Minibinder recognition of the sheet face of a Deinococcus YlxP-like protein

An exposed β-sheet is an awkward surface to grip. On the YlxP-like protein from Deinococcus, the site mixes aliphatic side chains with hydroxyls and charged groups, so a binder must cover nonpolar surface without stranding polar atoms. Here a helical 94-residue minibinder is modified in steps, each made from the working design, the best so far, and compared with it. All structures are predictions, and every outcome is computed from them rather than measured.

Target sequence: MALGYVGTLTLRLEMPWVGSLKEKRALVRPIVERVKSRFPVSVARLDGLDAHDWEVVGVVTVSNDAAWVEETLRHVADFFAEQGEYRVTAEDTDVFPLGHDED

Starting binder: HEEEEEEEEEEEEEAEAELLKILSSSQLKNMVGNLLVGAKYAIKSGISNEEMVERVKDDLGGPYVGSAAFKKLSALIWKRVAKKYKKKKKKKKQ

Co-folded model of the target and the binder:
């Protein structure tokens, strides 16, 4: 596996006005699809899968350039925060080396 | 501890090589990333590795989420994330 960095971003989304899982997925899915179209990232649902009014998503990107990884995830976090259809109540970012380098 | 980490890196590489027989390099890197972000959240939240993987397996994207190679990779990534948090707490090593 080539050396590089994996960036992870975790976001907690809250939408108290949403009353069903179907409604939540209809709200969140287009935003996630736009993020994946706009940025070279992947998205996974980490928690709140059975809840109708909150969800935790994880965002991942990889690059040889750690600064690029951090900048990309910052832009993704801003994009999520700008949508206005939910509140972002927690945000956490981390960077892991591929190939187990520890500097 | 450094020898243990090197052995785990080799085991992780072996699991990755097995998955590359059926995944592209891009797909594998995304799988590794999703496992890392999941493990980070689960460790901080008190959720087990098995429960986190079960929650996110559909989002990990691949027919081999249940395979032995995937399970080994998931466990090794979990250990790597856990060690990262342990190293932050053990800053006072010599």
């Amino acid at each position: 596996m080539a050396l590089g960095y994996v960036g992870t971003l975790t976001l907690r989304l809250e939408m108290p006005w949403v009353g069903s899982l179907k409604e939540k997925r209809a709200l969140v899915r287009p935003i996630v699809e736009r993020v994946k179209s706009r940025f070279p990232v992947s998205v996974a649902r980490l928690d709140g899968l059975d809840a109708h009014d909150w969800e935790v998503v994880g965002v991942v990107t990889v690059s040889n350039d750690a600064a690029w990884v951090e900048e990309t995830l910052r832009h993704v976090a801003d994009f999520f925060a700008e949508q206005g259809e939910y509140r972002v109540t927690a945000e956490d970012t981390d960077v892991f080396p591929l190939g187990h380098d520890e500097d | 501890h450094e020898e243990e980490e090197e052995e785990e890196e080799e085991e992780e590489e072996e699991a990755e090589a097995e998955l590359l027989k059926i995944l592209s390099s891009s797909q594998l890197k995304n799988m590794v990333g999703n496992l890392l972000v999941g493990a980070k959240y689960a460790i901080k939240s008190g959720i087990s590795n098995e429960e986190m993987v079960e929650r996110v397996k559909d989002d990990l994207g691949g027919p081999y989420v249940g395979s032995a190679a995937f399970k080994k990779l998931s466990a090794l990534i979990w250990k790597r994330v856990a060690k990262k948090y342990k190293k932050k707490k053990k800053k006072k090593k010599q």

Step 1. N34I replaces an asparagine in binder helix 2 that hydrogen-bonds to target S42. Computed binding goes up, and the substitution is kept. The isoleucine packs against target S42 and A44, while binder R80 gains a hydrogen bond to the target's G99 backbone. Covering these small side chains is probably worth more than the original polar contact.

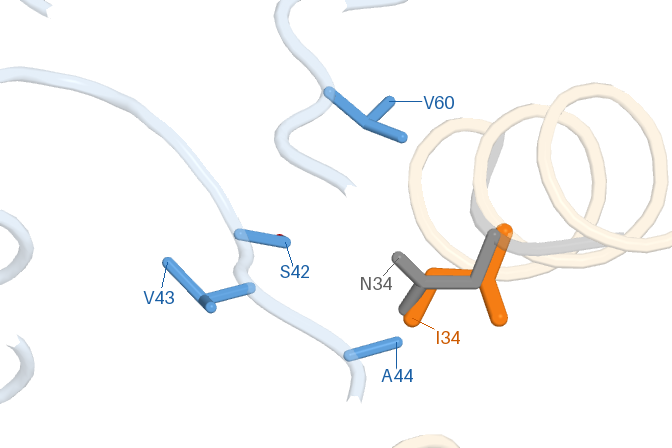
N34I beside target S42, V43, A44 and V60, with the old side chain gray, the new one orange and target residues blue. Only one of the repeated predictions is pictured each time, with dashes for its possible hydrogen bonds; a bond that most other predictions lack is treated as absent in the text.

Step 2. G33Q adds a side chain where glycine only grazes target V6, T8 and V60. The modelled interaction gets stronger, and this becomes the working design. Glutamine lies against target V60, T61 and V62 and hydrogen-bonds to S42 and the V62 backbone. Binder K40 also reaches target T8, although binder E9 and K29 lose contacts. The glutamine appears to fill vacant space while finding partners for its amide.

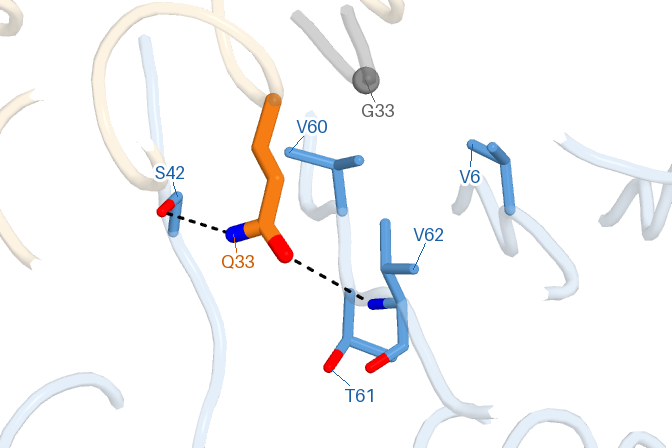
G33Q with target V6, S42, V60, T61 and V62.

Step 3. D59N neutralizes a helix 3 aspartate that rests on target A44 and hydrogen-bonds to the R45 backbone. The result is a predicted loss, so aspartate stays. Asparagine still touches A44, but the hydrogen bond disappears, as does binder V56's contact with A44. A carboxylate is probably the better acceptor here, especially beside an arginine.

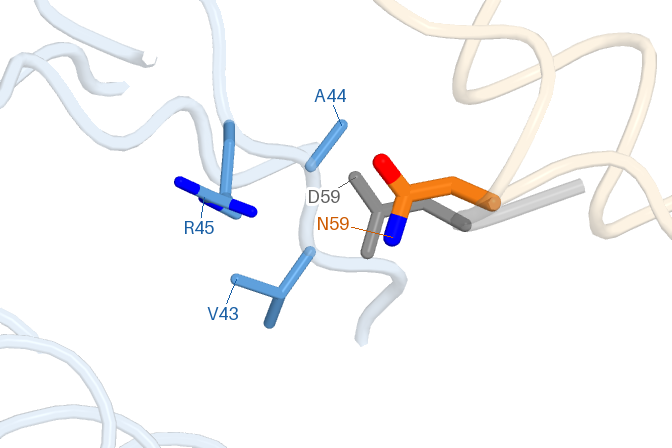
D59N with target V43, A44 and R45.

Step 4. Y41R exchanges a helix 2 tyrosine that packs on target T10, L46, D47 and V56 and hydrogen-bonds to D47. This is predicted to be severely damaging and is dropped. No reliable binding arrangement emerges. Arginine might pair with D47, but its flexible, charged side chain is presumably a poor replacement for a ring on this largely nonpolar patch.

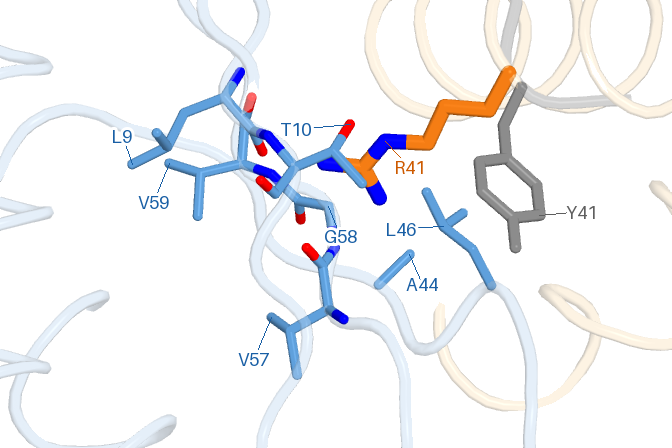
Y41R, overlaid on the working design's pose, near target T10, L46 and G58.

Step 5. E5K/K40E/Y41R alters the same tyrosine and reverses two charges. Binder E5 sits near the like-charged target E102, while K40 contacts target T8 and forms salt bridges with D92 and D94. Computed binding falls sharply, and the set is discarded. The model finds no convincing pose. Glutamate at 40 could repel the aspartates, but Y41R alone has a similar effect, so neither reversal can be judged.

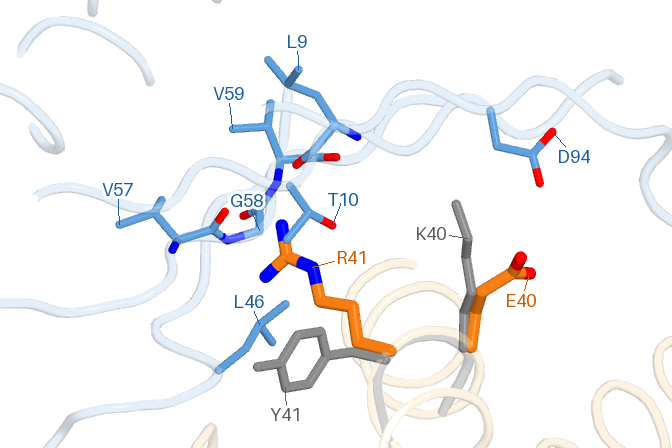
K40E and Y41R, overlaid on the working design's pose, near target T10, L46 and D94.

Step 6. K44Y replaces a binder lysine that only brushes target D92. It is predicted to be tolerated, without benefit, and is not adopted. The tyrosine makes no lasting contact, suggesting that this position is peripheral.

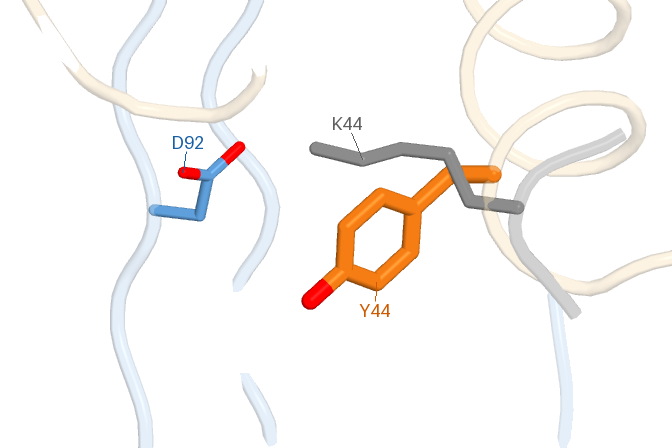
K44Y with target D92.

Step 7. Y41M puts methionine in place of the ring that covers target T10, L46, D47 and V56. The modelled interaction becomes much weaker, and tyrosine stays. The variant has no dependable pose. Hydrophobicity alone seems insufficient, perhaps because a slender chain cannot reproduce a broad, rigid face.

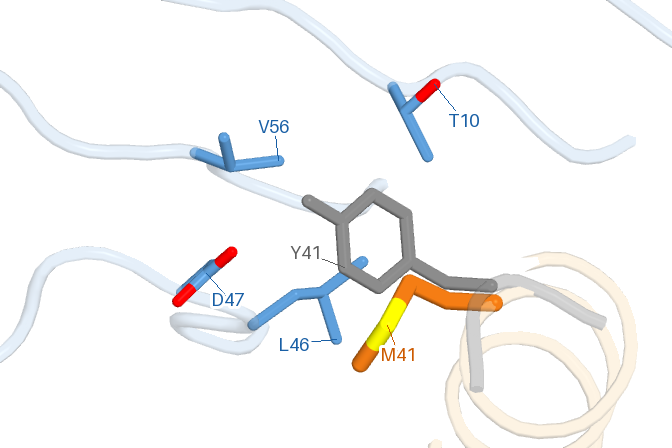
Y41M with target T10, L46, D47 and V56.

Step 8. D59P replaces the aspartate that meets target A44 and the R45 backbone. A large predicted loss follows, and the substitution is rejected. Proline only skims target V43 and A44, and binder Q33 loses its contacts with target T61 and the V62 backbone. Besides removing the carboxylate, proline may distort helix 3, which could explain why it fares worse than asparagine.

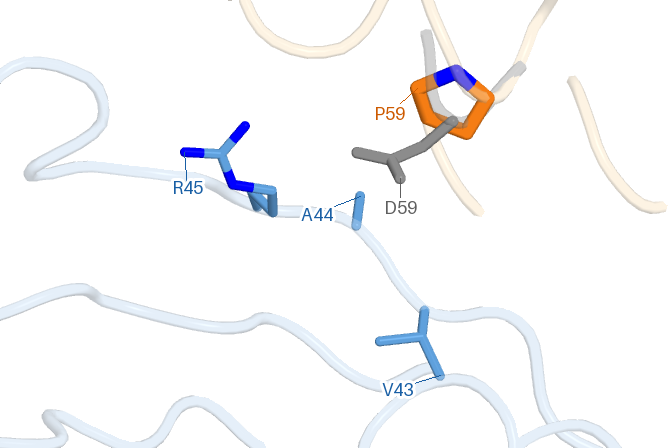
D59P with target V43, A44 and R45.

Step 9. I34A/R55E/K84R changes three contacting residues. Binder I34 covers target S42 and A44, and K84 leans on F96. Binder R55 forms a salt bridge with target D47, hydrogen-bonds to the L46 backbone and touches L49. Computed binding goes down steeply, and none of the set is retained. No trustworthy pose is found. Lost packing at 34 and repulsion between E55 and D47 are plausible causes, but they cannot be separated.

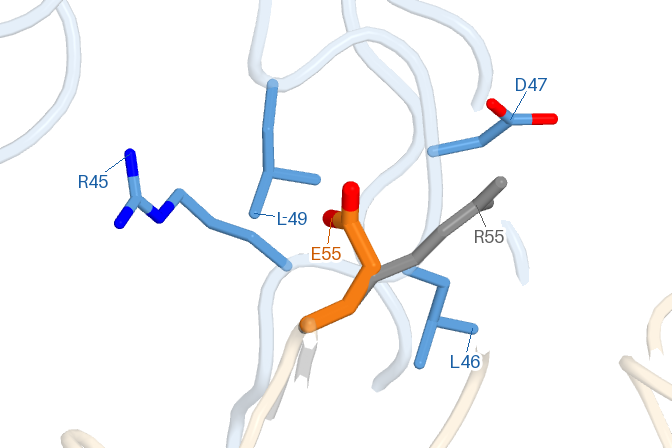
R55E, overlaid on the working design's pose, with target R45, L46, D47 and L49.

Step 10. Y41L offers a branched aliphatic side chain where tyrosine meets target T10, L46, D47 and V56. It is predicted to be highly damaging and is set aside. Again the binder has no well-defined placement. Like methionine, leucine lacks both the ring and the hydroxyl, so nonpolar bulk seems unable to stand in for tyrosine.

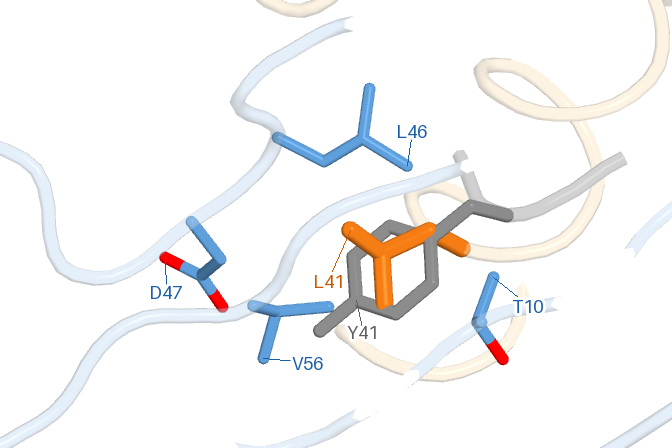
Y41L with target T10, L46, D47 and V56.

Step 11. I34Y/Y41W/V56P enlarges the isoleucine over target S42 and A44 and the tyrosine over T10 and L46, and replaces a helix 3 valine that touches target A44. The predicted loss is large, and the working design stands. The binder adopts a different pose, with Y34 against target P16 and W17, W41 among W17, V18, E23, L27 and E85, and P56 without a stable partner. Crowding or helix distortion could be responsible; tryptophan is not tested alone.

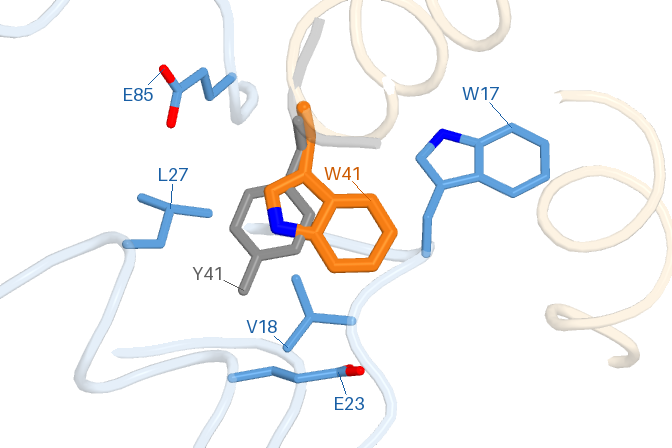
Y41W with target W17, V18, E23, L27 and E85, the working design overlaid on the variant's pose.

Step 12. L36G removes a helix 2 side chain that packs against target V6 and L98. The modelled interaction gets weaker, so leucine remains. Glycine makes no persistent contact, and a new salt bridge from binder K88 to target D94 does not compensate. Lost nonpolar coverage and a more flexible helix are likely contributors.

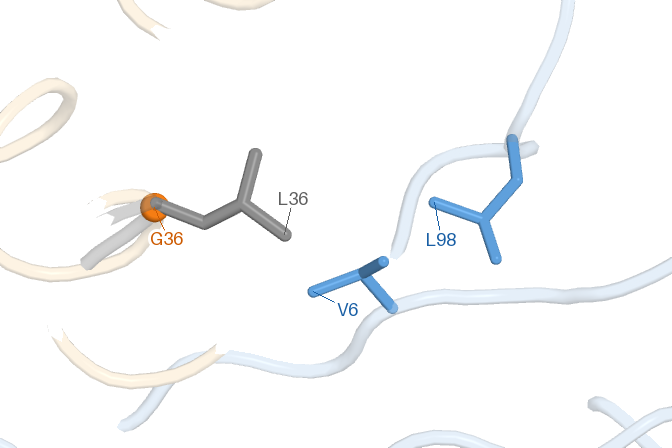
L36G with target V6 and L98.

Step 13. E5R/L36V/K87R shortens that same leucine, replaces the glutamate near target E102, and changes a lysine with no regular partner. Computed binding is essentially unchanged, and the set is not carried forward. Valine still reaches target V6 and L98, while neither arginine engages the target. A smaller aliphatic group apparently suffices at 36, at least in this combination.

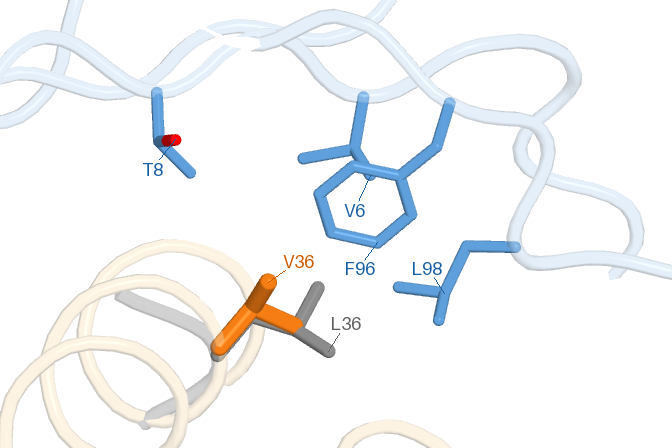
L36V with target V6, T8, F96 and L98.

Step 14. E8D/V37L/K84R changes a glutamate with no consistent contact, a helix 2 valine on target T8, L46 and V60, and the helix 4 lysine on target F96. The combination is predicted to be advantageous and becomes the working design. Leucine keeps valine's contacts and extends to target G58 and V59, arginine adds P97, and aspartate remains unengaged. Binder K40 gains target F96, while Y41 lets go of D47 and R55 of L49. Filling the space above a target glycine plausibly helps, though no substitution can be credited individually.

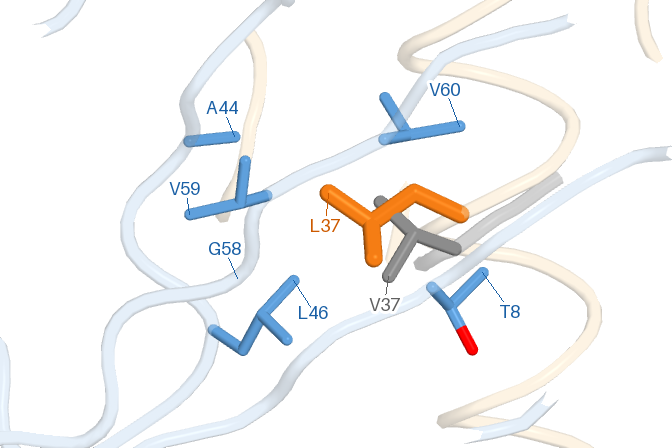
V37L with target T8, A44, L46, G58, V59 and V60.

Step 15. K88Q neutralizes a binder loop lysine that has no stable target contact. The modelled interaction holds level, and lysine is retained. Glutamine finds no partner either, consistent with a position outside the interface.

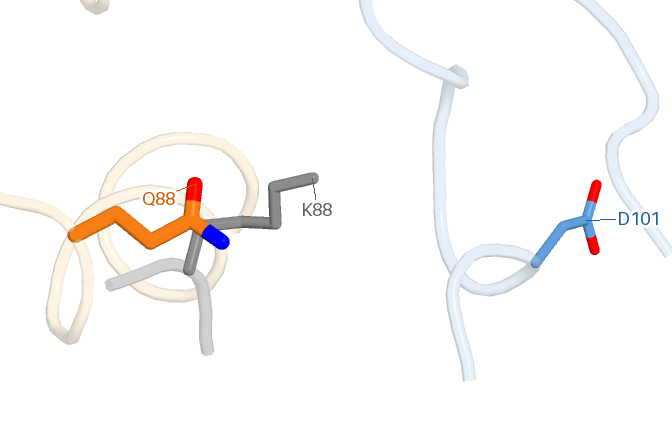
K88Q with target D101.

Step 16. V56I enlarges the binder valine resting on target A44. The substitution is predicted to be neutral and is not kept. Isoleucine touches the same alanine, so the extra carbon apparently covers little new surface.

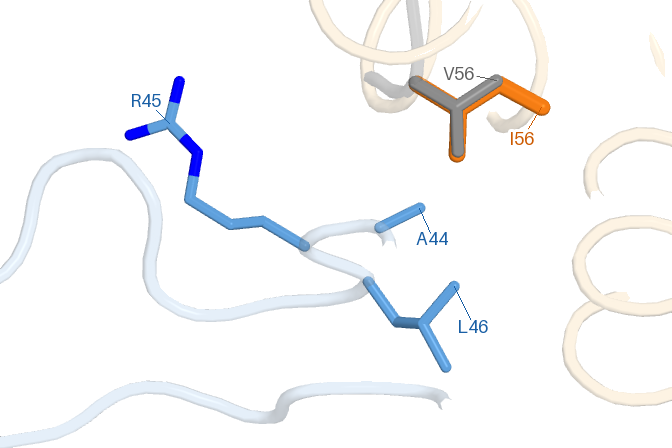
V56I with target A44, R45 and L46.

The best design overall comes from step 14 and differs from the start by E8D/G33Q/I34's introduction in place of asparagine and V37L/K84R. Its predicted binding is far stronger than the starting binder's, and its interface is modelled with confidence.

Final binder: HEEEEEEDEEEEEEAEAELLKILSSSQLKNMVQILLLGAKYAIKSGISNEEMVERVKDDLGGPYVGSAAFKKLSALIWKRVAKRYKKKKKKKKQ

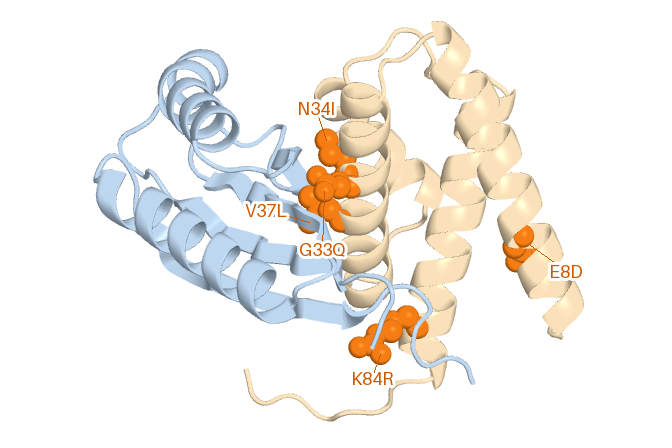
The final complex, with the target pale blue, the binder pale orange and side chains that differ from the start as orange spheres.

For this target, the predictions favor a helix laid closely across the sheet. Binder position 41 calls for tyrosine over target T10, L46 and V56, probably mainly for its ring, since the best design lacks its hydrogen bond to D47. Position 34 suits isoleucine over target S42 and A44, and 33 a glutamine reaching S42 and the V62 backbone. Aliphatic side chains belong at 36, against target V6 and L98, and at 37, where leucine features in the best design.

Around this core, the predictions favor aspartate at binder position 59, beside the target's R45 backbone. The final model also pairs binder K40 with target D92 and D94, R55 with D47, and D58 with R45, and lays R84 on F96 and P97, though none of these binder residues is tested alone. The choices to avoid are arginine, methionine or leucine at 41, glycine at 36, and asparagine or proline at 59. The substitutions tried at binder positions 44, 56 (isoleucine) and 88 offer no predicted gain.